Q: The target is a DUF86 domain-containing protein.

Target sequence: MNKKPRYPLFFLYHIKESIEAIAIHIQQGKQVFLTNRTVQMAVLRELEIIGEAANKLPDEFKNQYPSVPWRDITDLRNILAHHYWAIDLETVWNIIHNRDKLPDLKAQVKTCIQNLENRIDKD

Starting minibinder sequence: PSELQRFGQRLTAEGKSTRDIILAVLKEFPDKREILKSAFRRAHKRVGSDDIDDIIAVMLEEPKVLSIFKKVGLTRRGFHLLVEIVKKLVQ

Folding the sequences together gives this model.
Amino acid sequence: MNKKPRYPLFFLYHIKESIEAIAIHIQQGKQVFLTNRTVQMAVLRELEIIGEAANKLPDEFKNQYPSVPWRDITDLRNILAHHYWAIDLETVWNIIHNRDKLPDLKAQVKTCIQNLENRIDKD
Amino acid sequence: PSELQRFGQRLTAEGKSTRDIILAVLKEFPDKREILKSAFRRAHKRVGSDDIDDIIAVMLEEPKVLSIFKKVGLTRRGFHLLVEIVKKLVQ
Repeated sequence: MNKKPRYPLFFLYHIKESIEAIAIHIQQGKQVFLTNRTVQMAVLRELEIIGEAANKLPDEFKNQYPSVPWRDITDLRNILAHHYWAIDLETVWNIIHNRDKLPDLKAQVKTCIQNLENRIDKD
Repeated sequence: PSELQRFGQRLTAEGKSTRDIILAVLKEFPDKREILKSAFRRAHKRVGSDDIDDIIAVMLEEPKVLSIFKKVGLTRRGFHLLVEIVKKLVQ
């Protein structure tokens, strides 16, 4: 290996916790999200954190989970780089609320965490 | 549940702040404190920088550190604060 290995577990906890935080932020529903700037900014920041954490994950780890759309996830790290008025909040709502998007990612991340913890405990 | 887990759960139920829980754990469990200090030193050397997230990522590869993380019941933000405090103890 030409690079010092990075261990993915802590960054997977970043992703899981940020998804859980988003679920809390949107408890009052879609209409509150679409109209409340504080809720919008909180959600967008959590998405950026998810992308940053995914970027920290080693490529060899990501290759073990090819069904996860890692490129799309890492692209979230730049979500706040756009002008606020240019952000498509309907698309963001689909990402955070649609079952086959962020909730599915949470389930996959939980599986990754379980697998890694089992390996570490065996060492 | 372990003694550490019961201790953390009791302080959480008492409404203690994250910082107070961390300080209490480090005071009442000197064996865990020394495990964390030694793991920090090894991880810091391996990472070669002061990036706390990267240091924690390496620390959690050690089963004893992972065990502490899970049993204390802290979020990753809470564990980040714990490791910041451990860093000060090492320095």

A: All structures and effects on binding described here are computed predictions, not laboratory measurements.

Q: What does the first trial, binder Leu66 to Phe, do?

A: It is expected to hurt badly. Leu66, in helix 5, rests against target Glu117 and Ile120. With Phe, the binder cannot be placed reliably, perhaps because the ring is too bulky. The starting design remains the template, meaning the best design so far, on which each trial builds and against which it is judged.

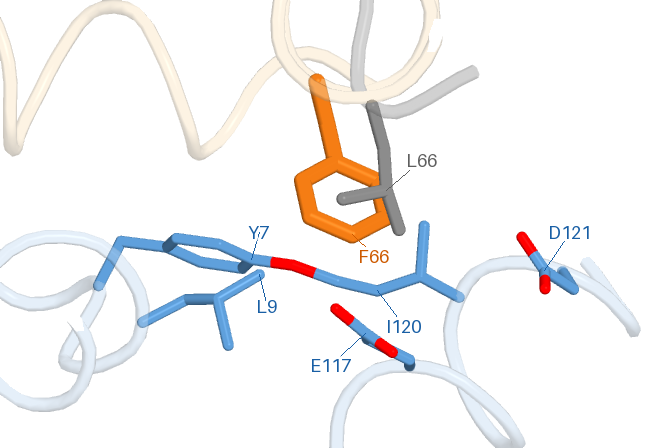
Binder Leu66 to Phe, with the old side chain gray, the new one orange, and target residues, including Glu117 and Ile120, blue. Only one of the repeated predictions is pictured each time, with dashes for its possible hydrogen bonds; the text follows the consensus of the predictions, so the two can differ.

Q: And Asp54 to Gln, in the binder's helix 4?

A: Predicted affinity is lower. Asp54 forms a salt bridge with target Lys56, which neutral Gln cannot reproduce. That may explain the drop, though the variant's binding position is uncertain.

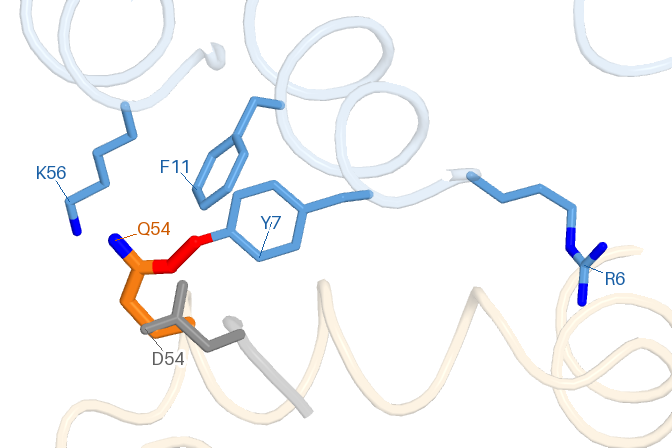
Binder Asp54 to Gln, near target Tyr7, Phe11 and Lys56.

Q: What about binder Pro63 to Val?

A: It is predicted to be very damaging. Pro63 touches target Ile120 from helix 5, and Val yields no dependable complex. Proline's rigidity may help shape the start of that helix.

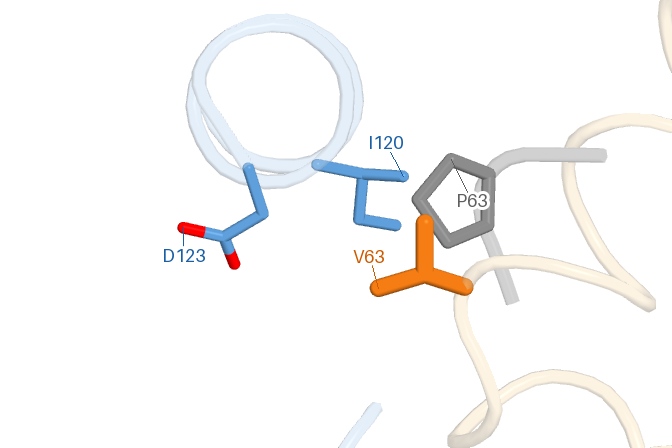
Binder Pro63 to Val, beside target Ile120 and Asp123.

Q: How does binder Glu61 to Gln fare?

A: It outperforms the template by far in silico and takes its place. Both side chains lie against target Tyr7 from helix 4, while binder Asp53 gains a hydrogen bond to target His14. Shedding a negative charge while keeping a similar shape may let the helix settle better.

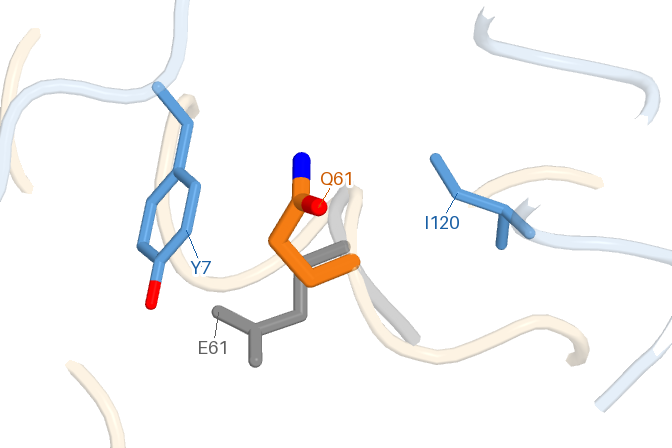
Binder Glu61 to Gln, with target Tyr7 and Ile120.

Q: What happens with binder Leu66 to Ala?

A: Predicted affinity is much lower, and no clear binding arrangement emerges. Ala is probably too short to fill leucine's space against target Glu117 and Ile120.

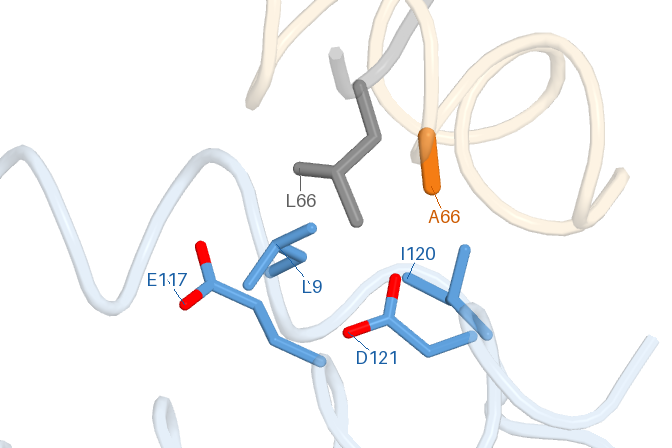
Binder Leu66 to Ala, near target Glu117 and Ile120.

Q: And Arg46 to Lys, in the binder's helix 3?

A: It is predicted to be harmless but no improvement, so the template stays. Lys preserves the positive charge and the hydrogen bond to target Tyr7. A new contact between binder Pro63 and target Asp123 brings no evident benefit.

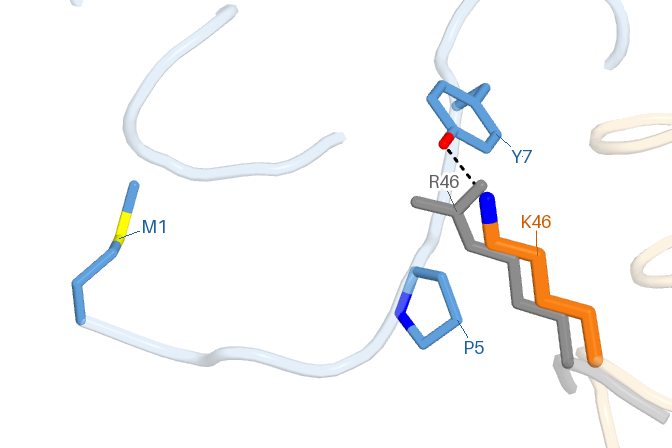
Binder Arg46 to Lys, with target Met1, Pro5 and Tyr7.

Q: What does binder Phe69 to Ala do?

A: It is expected to hurt severely. In the template, this helix 5 ring meets target Phe10 and Tyr13. Ala leaves the binder's placement unresolved, plausibly because a methyl group cannot replace that aromatic packing.

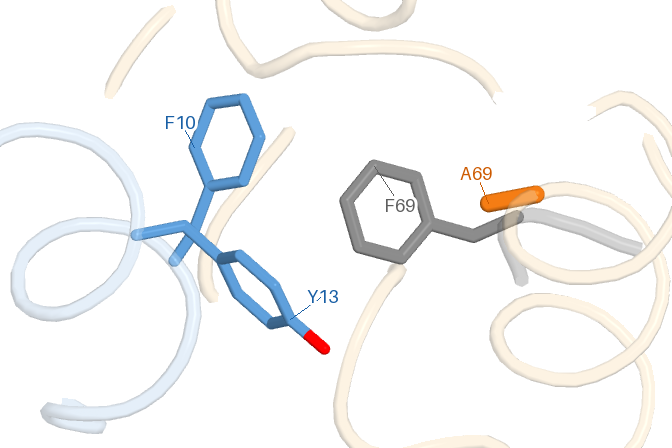
Binder Phe69 to Ala, overlaid on the template's pose beside target Phe10 and Tyr13.

Q: How about binder Val58 to Phe?

A: It underperforms in silico. This helix 4 position still contacts target Tyr7, but three polar links disappear: binder Arg46 with target Tyr7, binder Asp53 with target His14, and binder Asp54 with target Lys56. The larger side chain may nudge the helix out of position.

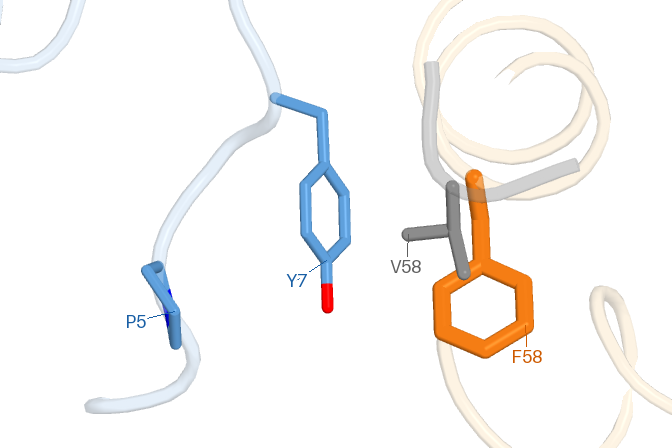
Binder Val58 to Phe, next to target Pro5 and Tyr7.

Q: And binder Asp53 to Leu, in the same helix?

A: That replacement is predicted to be harmful. Leu keeps the contacts with target Phe10 and Phe11 but cannot hydrogen-bond to target His14, suggesting that a polar group matters despite the aromatic surroundings.

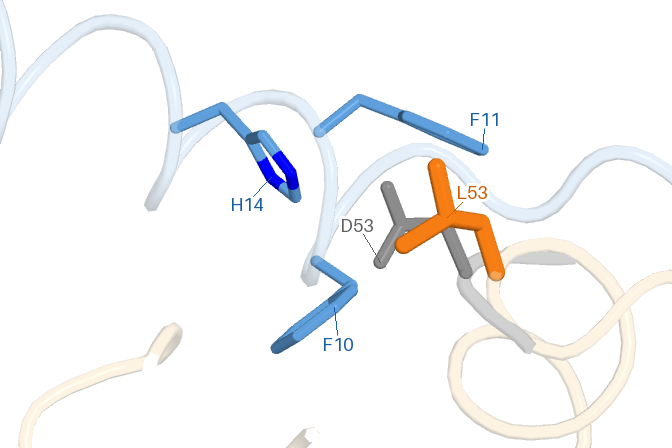
Binder Asp53 to Leu, among target Phe10, Phe11 and His14.

Q: What comes of binder Phe69 to Met?

A: Predicted affinity is lower. Met retains target Tyr13 but loses target Phe10, while binder Leu60 also reaches that tyrosine. A flexible chain seems an incomplete substitute for a flat ring.

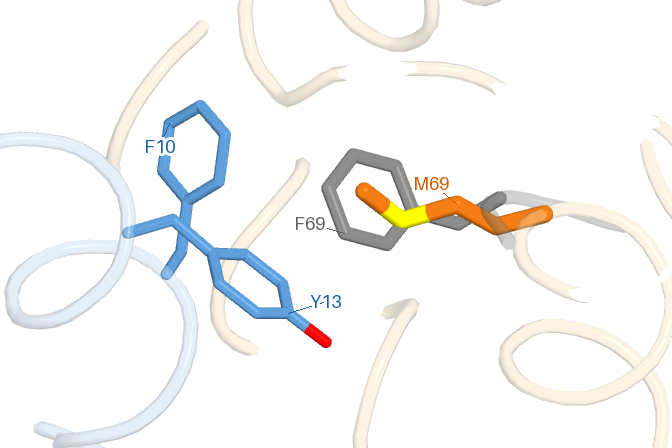
Binder Phe69 to Met, with target Phe10 and Tyr13.

Q: What about binder Arg46 to Glu?

A: It is predicted to be advantageous and joins the template. The hydrogen bond to target Tyr7 gives way to a glancing touch, so the contacts do not explain the gain. A negative charge might suit nearby target Lys4, but no salt bridge appears.

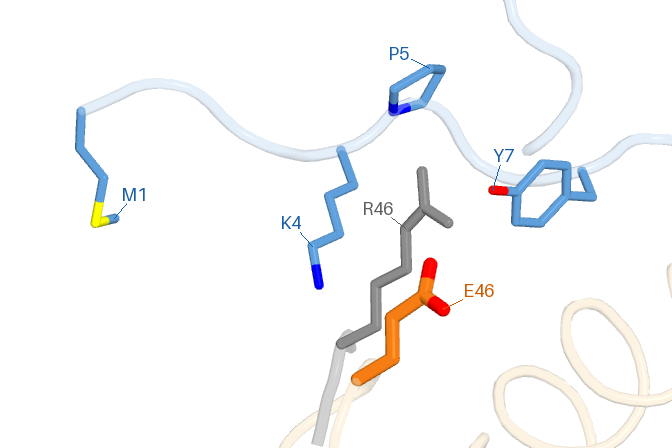
Binder Arg46 to Glu, near target Lys4, Pro5 and Tyr7.

Q: How does binder Asp53 to Met compare?

A: It underperforms the template in silico. Met touches target Phe10, Phe11 and His14 but, like Leu, gives up the hydrogen bond, a likely cost. Binder Asp54 also loses its salt bridge to target Lys56, and binder Ala57 and Leu60 part from target Phe11 and Leu9, respectively.

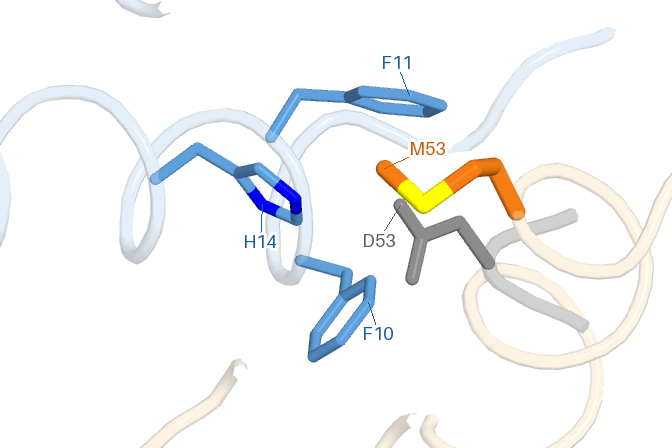
Binder Asp53 to Met, beside target Phe10, Phe11 and His14.

Q: And binder Leu66 to Pro?

A: It is predicted to be highly damaging, with no trustworthy fit to the target. Proline lacks the backbone hydrogen-bond donor needed within a helix, so it may distort helix 5 besides removing leucine's packing against target Glu117 and Ile120.

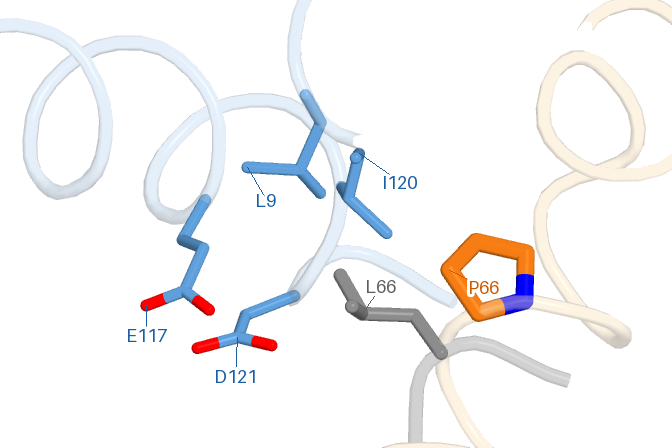
Binder Leu66 to Pro, with target Glu117 and Ile120.

Q: What does binder Phe69 to Ile do?

A: It is expected to hurt. Phe reaches target Phe10 and Tyr13, whereas Ile makes no consistent contact. Binder Leu60 trades target Leu9 for Tyr13, and binder Asp53 loses its bond to target His14. Hydrophobicity alone appears insufficient here.

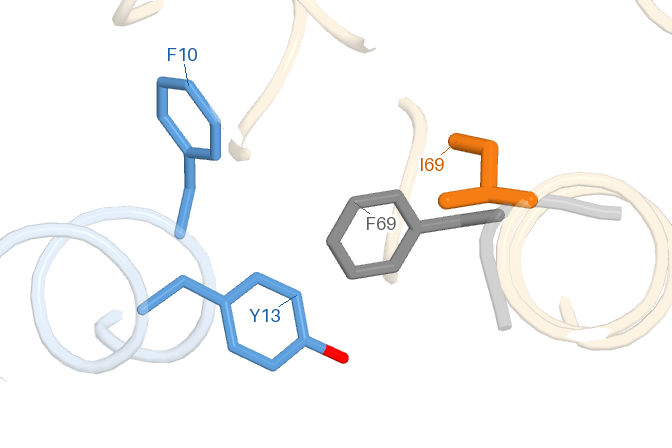
Binder Phe69 to Ile, near target Phe10 and Tyr13.

Q: How about Arg76 to Ala, in the binder's helix 6?

A: Predicted affinity is higher, and this variant becomes the template. Ala forfeits arginine's salt bridge and packing with target Glu17 and its hydrogen bond to target His14. Yet it still nestles against target Phe10, Tyr13 and His14, and the backbone hydrogen bond to Glu17 survives. Binder Asp54 now touches target Pro5, and binder Phe79 reaches target Phe10, so the smaller residue may allow a closer fit.

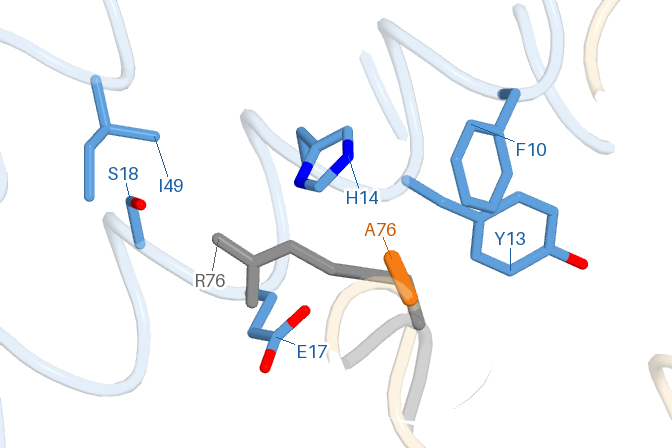
Binder Arg76 to Ala, with target Phe10, Tyr13, His14 and Glu17.

Q: And binder Pro1 to Met?

A: It is predicted to be tolerated, with essentially no change, so the template keeps Pro. Neither residue engages the target steadily from this terminal loop.

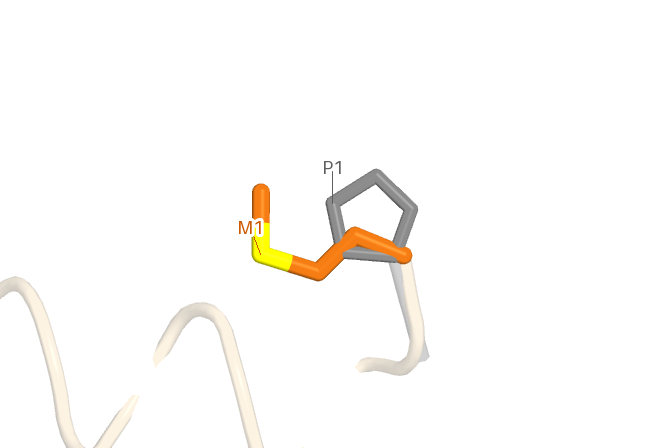
Binder Pro1 to Met, with no target residue close enough to show.

Q: What happens with binder Ile56 to His?

A: Predicted affinity is far lower. This helix 4 position still meets target Phe10, but binder Asp53 loses its contact with that ring and its bond to target His14, and binder Asp51 loses its salt bridge to target Lys56. New links from binder Glu46 to target Tyr7 and binder Leu66 to target Leu9 do not compensate. A polar ring probably fits this hydrophobic spot poorly.

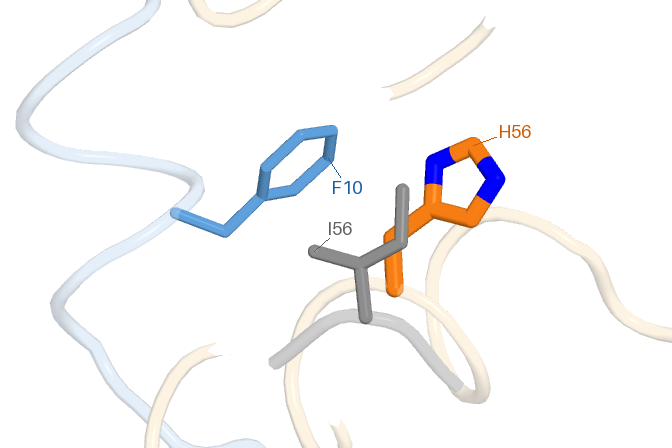
Binder Ile56 to His, beside target Phe10.

Q: What about binder Leu66 to Asn?

A: It is predicted to be harmful. Asn keeps target Ile120 but loses target Glu117. Binder Phe69 also leaves target Phe10, and binder Asp53 no longer bonds to target His14. Together, the replacements here suggest that both leucine's shape and its nonpolar surface matter.

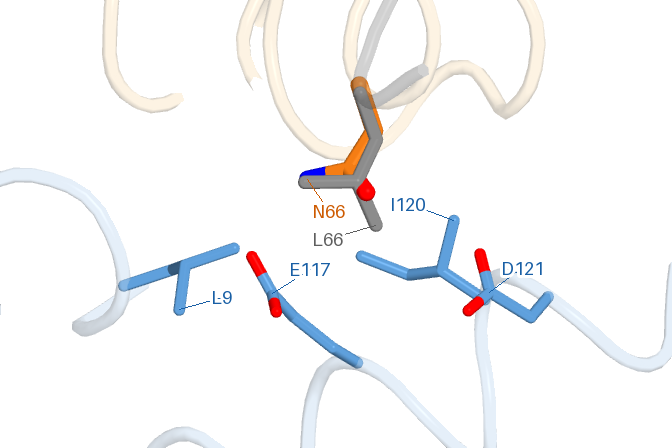
Binder Leu66 to Asn, near target Glu117 and Ile120.

Q: And Leu60 to Tyr, in the binder's helix 4?

A: It underperforms by a wide margin in silico. Tyr keeps target Leu9 and Phe10 and adds Tyr13, while binder Leu66 gains target Leu9. However, binder Phe69 and Phe79 both lose target Phe10, and binder Asp53 loses its bond to target His14. The extra bulk may displace its neighbors.

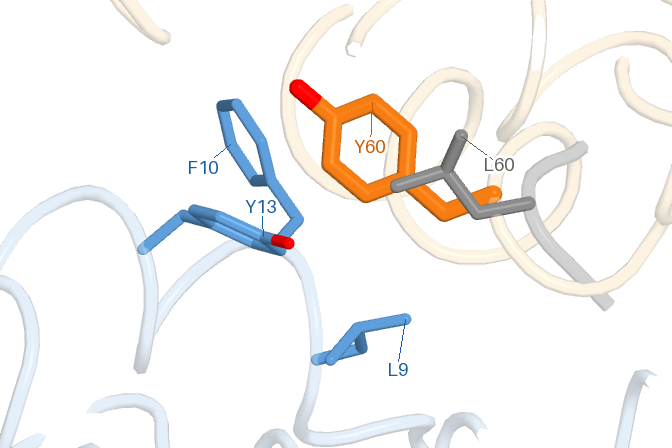
Binder Leu60 to Tyr, with target Leu9, Phe10 and Tyr13.

Q: Which design comes out best overall?

A: The one combining Glu61 to Gln, Arg46 to Glu and Arg76 to Ala. Its predicted affinity is far higher than the starting design's, and its interface is modelled with confidence.

Its sequence: PSELQRFGQRLTAEGKSTRDIILAVLKEFPDKREILKSAFRRAHKEVGSDDIDDIIAVMLQEPKVLSIFKKVGLTARGFHLLVEIVKKLVQ

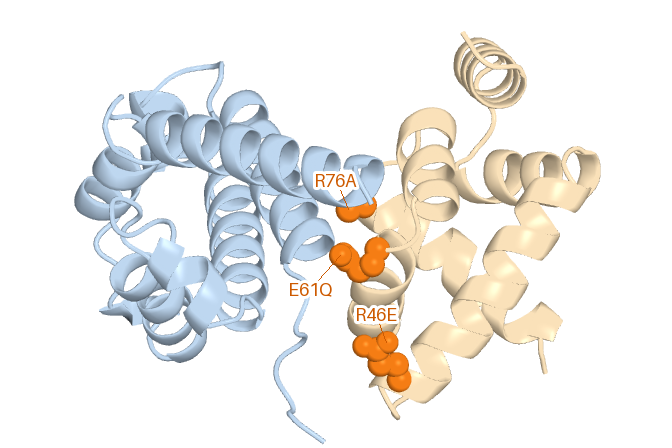
The final complex, with the target pale blue, the binder pale orange, and the replaced side chains Glu46, Gln61 and Ala76 as orange spheres.

Q: What does this target want from a binder?

A: The predictions favor snug hydrophobic packing around target Phe10, supplied by binder Ile56, Leu60, Phe69 and Phe79, with a small Ala76 whose backbone bonds to target Glu17. Alongside it, binder Pro63 and Leu66 cover target Ile120, and binder Val58 and neutral Gln61 meet target Tyr7. At binder position 46, Glu is preferred to a positive residue.

Polar contacts frame this patch: binder Asp53 with target His14, binder Asp51 and Asp54 with target Lys56, binder Lys70 with target Glu117, and binder Arg77 with target Glu46. Of those binder residues, the trials probe only Asp53 and Asp54.

The predictions disfavor aromatic bulk at binder positions 58, 60 and 66, a tiny, polar or helix-breaking residue at 66, His at 56, Val at 63, and losing the ring at 69 or the aspartates at 53 and 54. Preserving the fit of neighboring residues appears to matter more than adding contacts at any one position.